The target is a putative pterin-4-alpha-carbinolamine dehydratase from Actinomycetota.

Target sequence (residues cited without a prefix): MQERLLDTAELEALIKKFPKWEYREDSLKQEFTFGDFREAFEFMVQVAEIAESIDHHPDWSNSWNKVSISISTHSAGGLTALDLKFVEKVETLSDL

Starting antibody Fv (heavy chain H:, light chain L:, each numbered sequentially): VH: QITLKESGPTLVKPTQTLTLTCTFSGFSLSKSGIGVSWIRQPPGKALEWLASINRFGVEANNPSLKSRLTVTKDTSKNQVVLTMTNMDPVDTATYYCARLITGANALGVLDIWGQGTLVTVSS VL: DIQMTQSPSSLSTSVGDRVTITCRASQDVFDFLAWYQQKPGKAPKLLIYAADNLQSGVASRFSGSGSGTDFTFTISSLQPEDVATYFCQQSWDDVLTFGQGTKLEIK

Modelled complex:
Amino acid sequence: MQERLLDTAELEALIKKFPKWEYREDSLKQEFTFGDFREAFEFMVQVAEIAESIDHHPDWSNSWNKVSISISTHSAGGLTALDLKFVEKVETLSDL
Amino acid sequence: QITLKESGPTLVKPTQTLTLTCTFSGFSLSKSGIGVSWIRQPPGKALEWLASINRFGVEANNPSLKSRLTVTKDTSKNQVVLTMTNMDPVDTATYYCARLITGANALGVLDIWGQGTLVTVSS
Amino acid sequence: DIQMTQSPSSLSTSVGDRVTITCRASQDVFDFLAWYQQKPGKAPKLLIYAADNLQSGVASRFSGSGSGTDFTFTISSLQPEDVATYFCQQSWDDVLTFGQGTKLEIK
């Protein structure tokens, strides 16, 4: 199956809609900071459920109370609508 | 050649629980896994998605039916099982299982369908 | 839920004619749109995925186009074996939904 990269207008709309996510290195990136490790890990569990539900997984790391997430579609060499879907779902977890 | 086949009862009484099994063959499931969706079609009517279980075992259910549906996967038997409780005459339909395919633009696309099984709910 | 509305609900035309069926989503589904063919008494068959990608083994007279909310399915030259019901399906939302179908017949 062919994978369609987001065009310039779609990328600009995405970045504007989700300003906390930074577009760089052909990826969308954000670092999340929590009160402690348990909160950070519980967030990671929720993100893992999202990733599994849409069959689309981030590159990410955790250090103590911080979670760094980078999402892209490696097989397409950039961002697709699936990366947008991932960001939308993760944003539903924010503000807790 | 990958094939899917639905099996289970063709006649169910109101209030009974329907259990349907989707058996798939022609592919090694232990390494790749597949996702499966259940879809029904009342005679002469539109298709309605019921539930899915993806290759990671994540279940998704139609919210209008969620309390009645359970989907489980048994990779050792190459089977996915749908359980639907409290059957009613309005649930009379042909029930299909179909393979969910994977890929960036393919999530939720159903590329191989079983032949379907008509389930009649009648007293 | 994302509602999928097809037009027309039925169509009768001649062999060799160009057939066009439309599908409108109640909200943006990007290109997460598939087209299926269902012949009487048979299971549906995938024809088009991701709005415009032809499934392997499907005749080249079938094509799809569109993105967002408005999608079009085309048969460039209708053949007798194309008598079927055609429907679209979106997979952007977690709840998968199908159009009501378009019944295609030969005059």
């Amino acid at each position: 199956m062919q994978e369609r990269l987001l065009d310039t207008a779609e990328l600009e709309a995405l970045i504007k809609k989700f300003p906390k996510w930074e577009y760089r290195e052909d990826s969308l990136k954000q670092e999340f900071t929590f009160g402690d490790f348990r909160e950070a890990f519980e967030f990671m569990v929720q993100v893992a459920e999202i990733a599994e539900s849409i069959d689309h997984h981030p590159d990410w790391s955790n250090s103590w109370n911080k979670v760094s997430i980078s999402i892209s579609t490696h097989s397409a060499g950039g961002l697709t609508a699936l990366d947008l879907k991932f960001v939308e779902k993760v944003e539903t977890l924010s503000d807790l | 050649q990958i094939t899917l086949k639905e099996s289970g009862p063709t006649l169910v009484k109101p209030t009974q629980t329907l259990t349907l099994t989707c058996t798939f063959s022609g592919f090694s499931l232990s390494k790749s896994g597949i996702g499966v969706s259940w879809i029904r079609q009342p005679p002469g009517k539109a298709l309605e998605w019921l539930a899915s279980i993806n290759r990671f075992g994540v279940e998704a259910n139609n919210p209008s039916l969620k309390s009645r549906l359970t989907v489980t996967k048994d990779t050792s038997k190459n089977q996915v099982v749908l359980t639907m409780t409290n059957m009613d005459p309005v649930d009379t339909a042909t029930y299909y299982c179909a393979r969910l395919i994977t890929g960036a633009n393919a999530l939720g696309v159903l590329d191989i369908w079983g032949q379907g099984t008509l389930v009649t709910v009648s007293s | 839920d994302i509602q999928m509305t097809q037009s027309p609900s039925s169509l009768s035309t001649s062999v060799g004619d160009r057939v066009t069926i439309t599908c409108r989503a109640s909200q943006d589904v990007f290109d997460f749109l598939a087209w299926y063919q269902q012949k009487p008494g048979k299971a549906p068959k995938l024809l088009i995925y991701a709005a415009d990608n032809l499934q392997s083994g499907v005749a080249s007279r079938f094509s799809g186009s569109g993105s967002g909310t408005d999608f079009t399915f085309t048969i460039s030259s209708l053949q007798p074996e194309d008598v079927a019901t055609y429907f679209c399906q979106q997979s952007w939302d977690d709840v998968l939904t199908f159009g009501q179908g378009t019944k295609l017949e030969i005059k």

All structures and mutation effects here are computed predictions, not measurements.

## Variant 1

Q: What happens with H:Asn105 to Phe and L:Asp93 to Gln?

A: The calculation strongly disfavors them, so the starting design stays. H:Asn105 donates a hydrogen bond to the target's Gln2 backbone, which a phenyl ring cannot do, while L:Asp93 only grazes Lys85. That bond may matter, but the variant has no reliable placement to inspect.

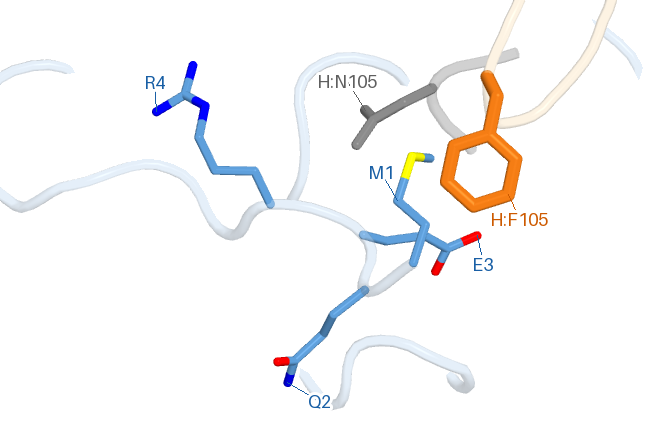
H:Asn105 to Phe near Gln2 and Glu3, with the old side chain gray, the new orange and target residues blue. These views use one predicted model apiece and draw its polar contacts as dashes; the description keeps to bonds found in a majority of the models.

## Variant 2

Q: How do L:Tyr49 to Trp and L:Trp92 to Gln fare?

A: They are heavily disfavored and dropped. Framework residue L:Tyr49 rests on target Met1, and L:Trp92 in CDR-L3 covers Ala81, Leu84 and Lys85. The new binding geometry is uncertain, but glutamine probably cannot replace a broad ring against this helix.

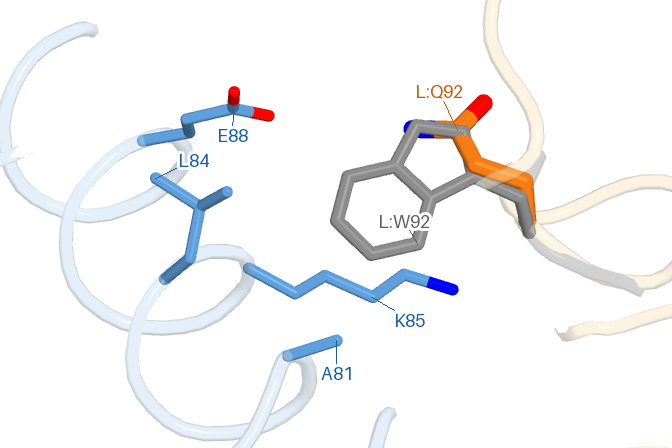
L:Trp92 to Gln, overlaid on the earlier pose, beside target Ala81, Leu84 and Lys85.

## Variant 3

Q: What follows from H:Asn54 to Asp with H:Ile101 to Leu?

A: This pair is strongly disfavored and discarded. Originally, H:Asn54 hydrogen-bonds to the target's Glu52 backbone and H:Ile101 contacts Met1. No dependable complex emerges afterward, perhaps because aspartate cannot donate that bond and brings negative charge toward Glu52.

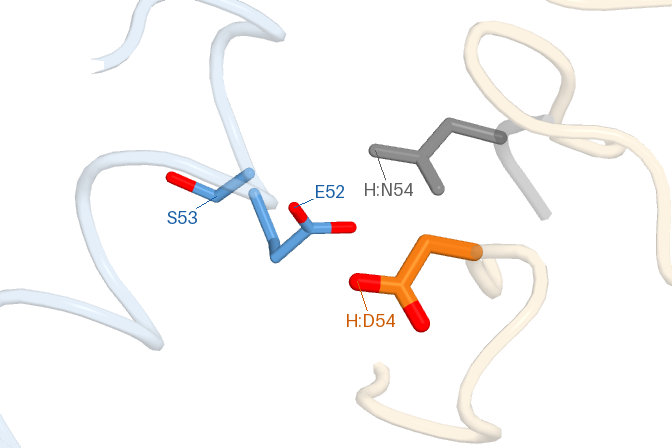
H:Asn54 to Asp beside target Glu52 and Ser53.

## Variant 4

Q: What about L:Ser91 to Lys and L:Asp94 to Arg?

A: The calculation disfavors them sharply, and neither is kept. L:Ser91 skims target Lys85, while L:Asp94 forms a salt bridge with Lys89. Two positive side chains would plausibly repel these lysines, although the model cannot place the variant reliably.

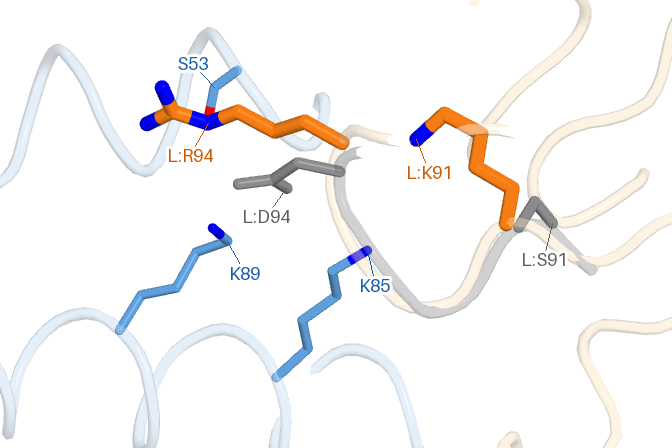
L:Asp94 to Arg and L:Ser91 to Lys, overlaid on the earlier pose, near target Lys85 and Lys89.

## Variant 5

Q: How do L:Phe30 to Leu and L:Asp93 to Thr compare with the start?

A: They are disfavored by a wide margin and dropped. L:Phe30 in CDR-L1 lies against target Ala81 and Leu84, whereas L:Asp93 hardly reaches Lys85. Smaller leucine may cover the hydrophobic patch poorly, but the new contacts are unresolved.

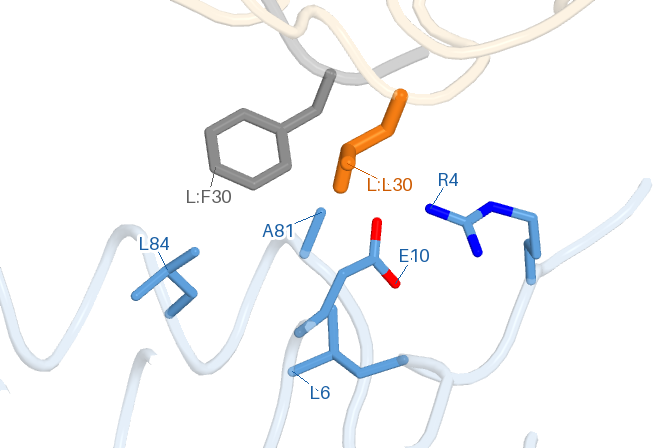
L:Phe30 to Leu near target Ala81 and Leu84.

## Variant 6

Q: What do H:Ala104 to Gly and L:Tyr49 to Asp do?

A: The variant is disfavored, so the start stands. H:Gly104 gives up alanine's packing on target Glu3 and only brushes Ile54 and Leu82, while L:Asp49 loses Met1. The binder shifts: H:Arg55 gains a salt bridge to Glu52, but H:Asn54 loses its hydrogen bond and H:Phe56 leaves Asp55 and His57. Removing nonpolar surface may unsettle the fit.

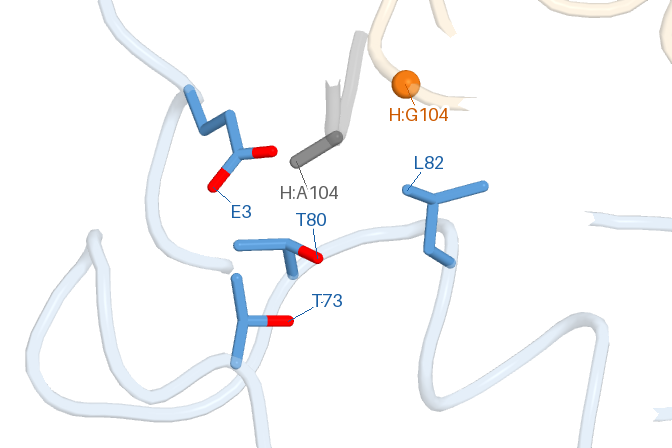
H:Ala104 to Gly near target Glu3, Thr80 and Leu82.

## Variant 7

Q: What results from L:Asp31 to Glu and L:Ser91 to Gly?

A: The calculation strongly favors them, making this the best design so far. L:Glu31 keeps the salt bridge to target Arg4, despite nearby Glu10, and L:Gly91 makes no lasting contact. Elsewhere, the H:Gly33 backbone hydrogen-bonds to Asp55, H:Arg55 packs against Asp55 and H:Ala104 meets Thr80, while the light-chain aromatics lose some contact with Ala81 and Leu82. Glutamate's reach or glycine's flexibility may let the binder settle better.

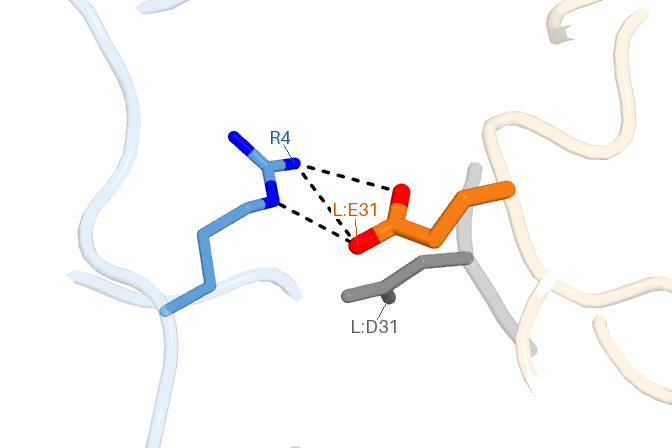
L:Asp31 to Glu beside target Arg4.

## Variant 8

Q: How do H:Ile101 to Leu, H:Ala106 to Ser and L:Glu31 to Asp fare?

A: Together they are strongly disfavored, and variant 7 stays. Shorter L:Asp31 now scarcely reaches target Arg4, and polar H:Ser106 loses alanine's contact with Met1. Neither residue at H:101 steadily touches the target, and contacts around Asp55 rearrange. The lost salt bridge suggests that length matters at L:31 in this design.

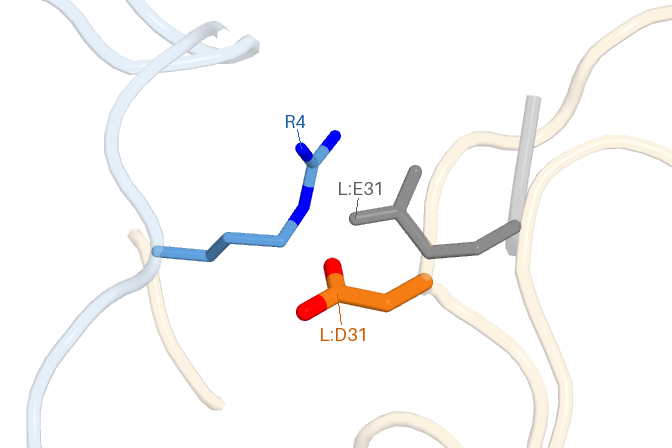
L:Glu31 to Asp beside target Arg4.

## Variant 9

Q: What happens with H:Val58 to Lys and L:Asp93 to Asn?

A: Heavily disfavored by the calculation, they are discarded. H:Val58 in CDR-H2 sits against target Glu52 and Ser53, while L:Asp93 grazes Lys85. Lysine could complement Glu52 in charge yet be too long here; without a trustworthy pose, this remains a guess.

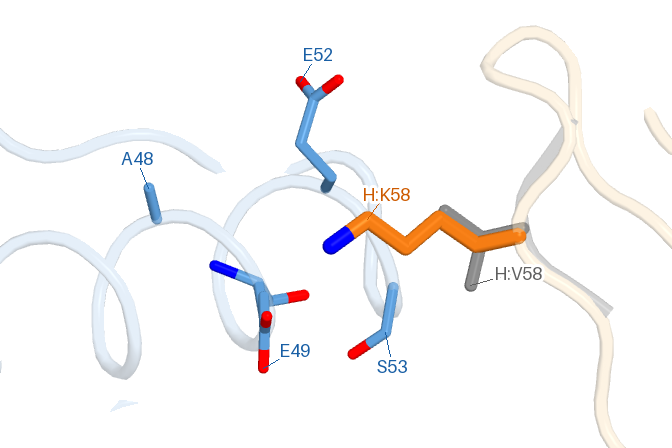
H:Val58 to Lys, overlaid on the earlier pose, near target Glu52 and Ser53.

## Variant 10

Q: What about H:Val58 to Ser with L:Trp92 to Glu?

A: The pair is strongly disfavored and dropped. H:Val58 contacts target Glu52 and Ser53, and L:Trp92 covers Leu84 and Lys85. The new arrangement is uncertain, but both replacements shed nonpolar surface, which a charge complementary to Lys85 apparently cannot offset.

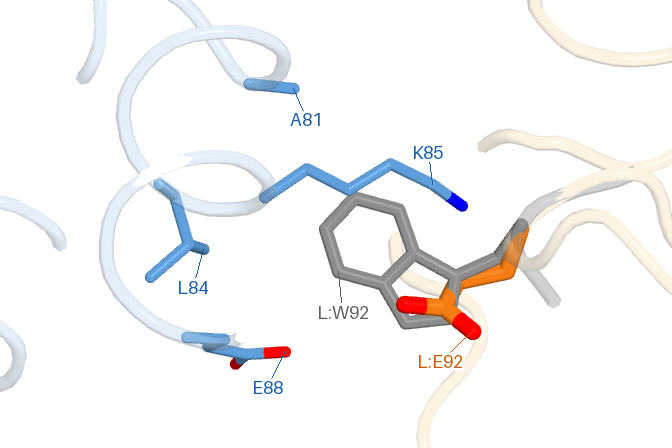
L:Trp92 to Glu, overlaid on the earlier pose, near target Leu84, Lys85 and Glu88.

## Variant 11

Q: What follows from L:Phe30 to Tyr, L:Phe32 to Thr and L:Tyr49 to Leu?

A: The calculation sharply disfavors the set, leaving variant 7 in place. The original rings contact target Leu84, Ala81 and Met1, respectively, and the variant finds no convincing placement. Losing two rings may be responsible, but the mutations cannot be judged separately.

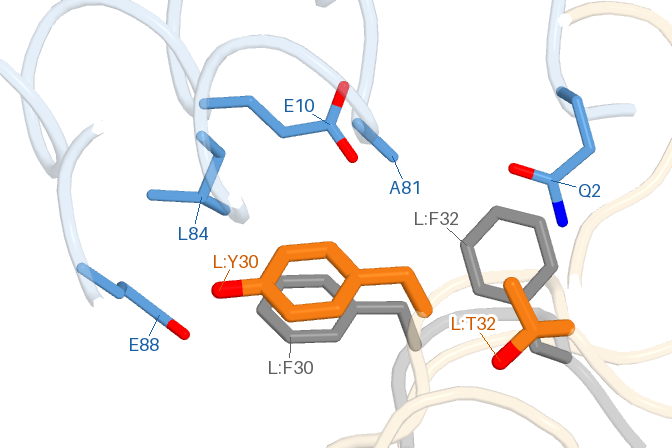
L:Phe30 to Tyr and L:Phe32 to Thr near target Ala81, Leu84 and Glu88.

## Variant 12

Q: How do H:Asn54 to Asp and H:Ala106 to Ser fare?

A: They are strongly disfavored and not kept. H:Asp54 loses the bond to the target's Glu52 backbone and merely brushes Ser53, while H:Ser106 loses Met1. The binder shifts, and H:Arg55 switches its salt bridge from Asp55 to Glu52. As in variant 3, the missing hydrogen-bond donor is a plausible cause.

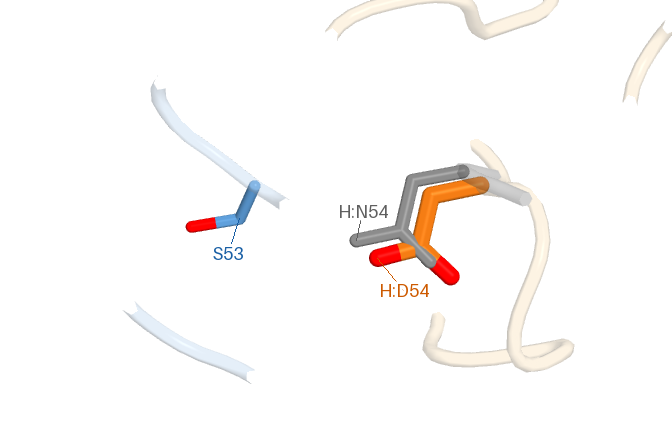
H:Asn54 to Asp near target Ser53, with the old binder overlaid on the new pose.

## Variant 13

Q: What do H:Val109 to Thr, L:Phe30 to Tyr and L:Val95 to His do?

A: They are favored, giving the best design so far. L:Tyr30 retains the packing on target Leu84, adds packing on Glu88, and hydrogen-bonds to Lys17 and Glu88. The other two positions lack steady target contacts before and after, so the new hydroxyl is the likeliest contributor, though it is not tested alone.

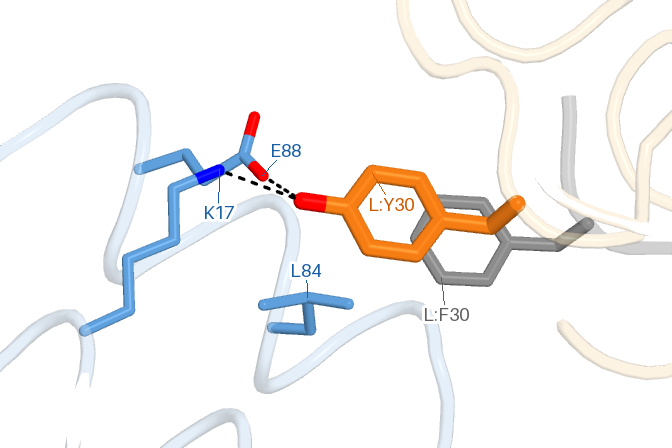
L:Phe30 to Tyr beside target Lys17, Leu84 and Glu88.

## Variant 14

Q: What results from H:Phe56 to Glu and H:Asn105 to Val?

A: The calculation heavily disfavors them, so variant 13 stays. H:Phe56 spans target Glu52, Asp55 and His57; glutamate forfeits that packing and probably repels Glu52. H:Val105 keeps asparagine's contact with Met1 but loses Glu3. Farther away, L:Tyr30 loses its bond to Lys17.

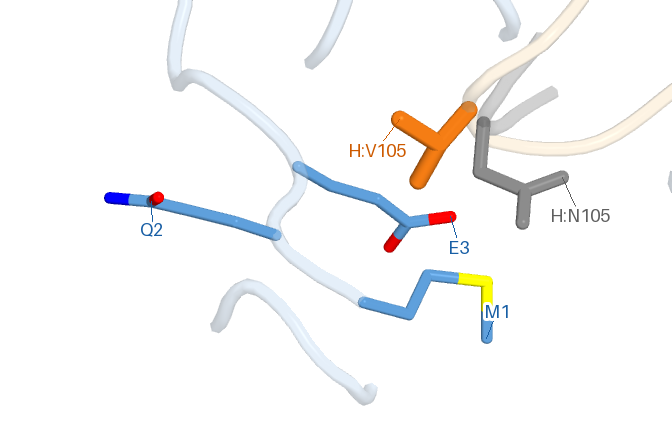
H:Asn105 to Val near target Met1, Gln2 and Glu3, with the old binder overlaid on the new pose.

## Variant 15

Q: What happens with H:Ile101 to Leu and L:Asp52 to Ser?

A: This variant is favored and becomes the best design so far. Neither position, in CDR-H3 and CDR-L2 respectively, holds a lasting target contact before or after, so the contacts do not explain the gain.

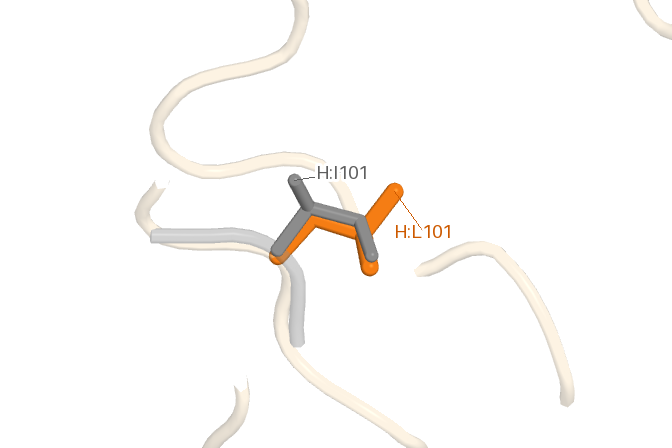
H:Ile101 to Leu, with no target residue close enough to show.

## Variant 16

Q: How do H:Leu107 to Phe and L:Asp94 to Tyr fare?

A: They are strongly disfavored and dropped. H:Leu107 lightly touches target Leu82 and Lys85, while L:Asp94 forms salt bridges with Lys85 and Lys89. No reliable complex is predicted, plausibly because neutral tyrosine cannot maintain those bridges; phenylalanine's bulk may also interfere.

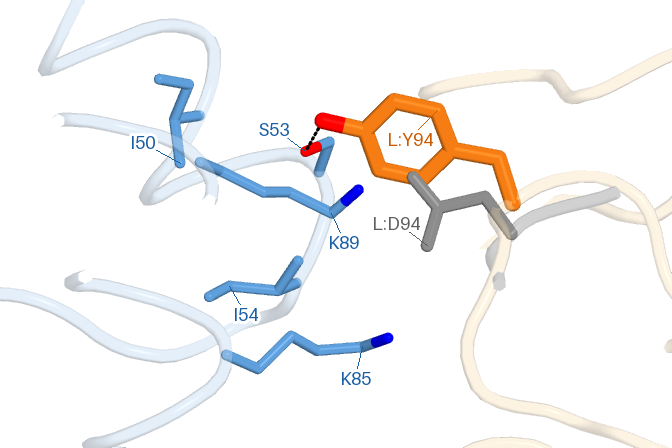
L:Asp94 to Tyr near target Lys85 and Lys89.

## The final design

The best overall is variant 15, which inherits the mutations of variants 7 and 13 and is strongly favored over the start.

Final sequence: VH: QITLKESGPTLVKPTQTLTLTCTFSGFSLSKSGIGVSWIRQPPGKALEWLASINRFGVEANNPSLKSRLTVTKDTSKNQVVLTMTNMDPVDTATYYCARLLTGANALGTLDIWGQGTLVTVSS VL: DIQMTQSPSSLSTSVGDRVTITCRASQDVYEFLAWYQQKPGKAPKLLIYAASNLQSGVASRFSGSGSGTDFTFTISSLQPEDVATYFCQQGWDDHLTFGQGTKLEIK

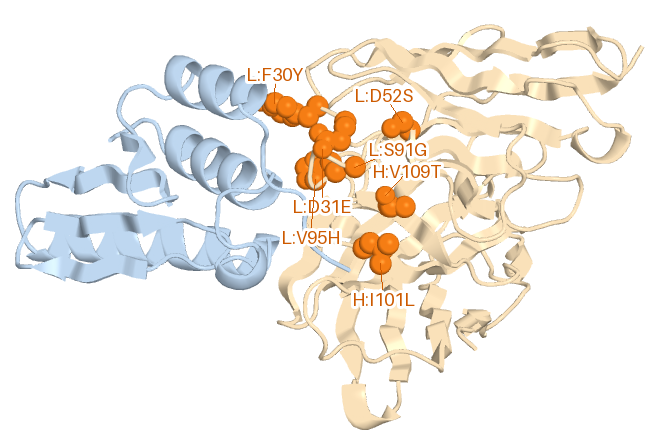
The final complex, with the target pale blue, the binder pale orange and side chains that differ from the start as orange spheres.

## What this target wants

Along the target helix from Ala81 to Lys89, the predictions favor aromatic packing by L:Tyr30, L:Phe32 and L:Trp92, with the tyrosine hydroxyl reaching Lys17 and Glu88. They also favor acidic partners for the target's basic residues: L:Asp94 for Lys85 and Lys89, and the longer L:Glu31 for Arg4.

Around target Glu52 to His57, the preferred set is a hydrogen-bond donor at H:Asn54, a positive charge at H:Arg55, a ring at H:Phe56 and a compact hydrophobic side chain at H:Val58. In CDR-H3, small H:Ala104 fits against Thr80 and Leu82, while polar H:Asn105 bonds to the target's N-terminal backbone.

The predictions argue against acids at H:54 or H:56, losing the negative charge at L:94, and replacing interface rings with smaller side chains. Because every variant combines mutations, these preferences for individual positions remain inferences.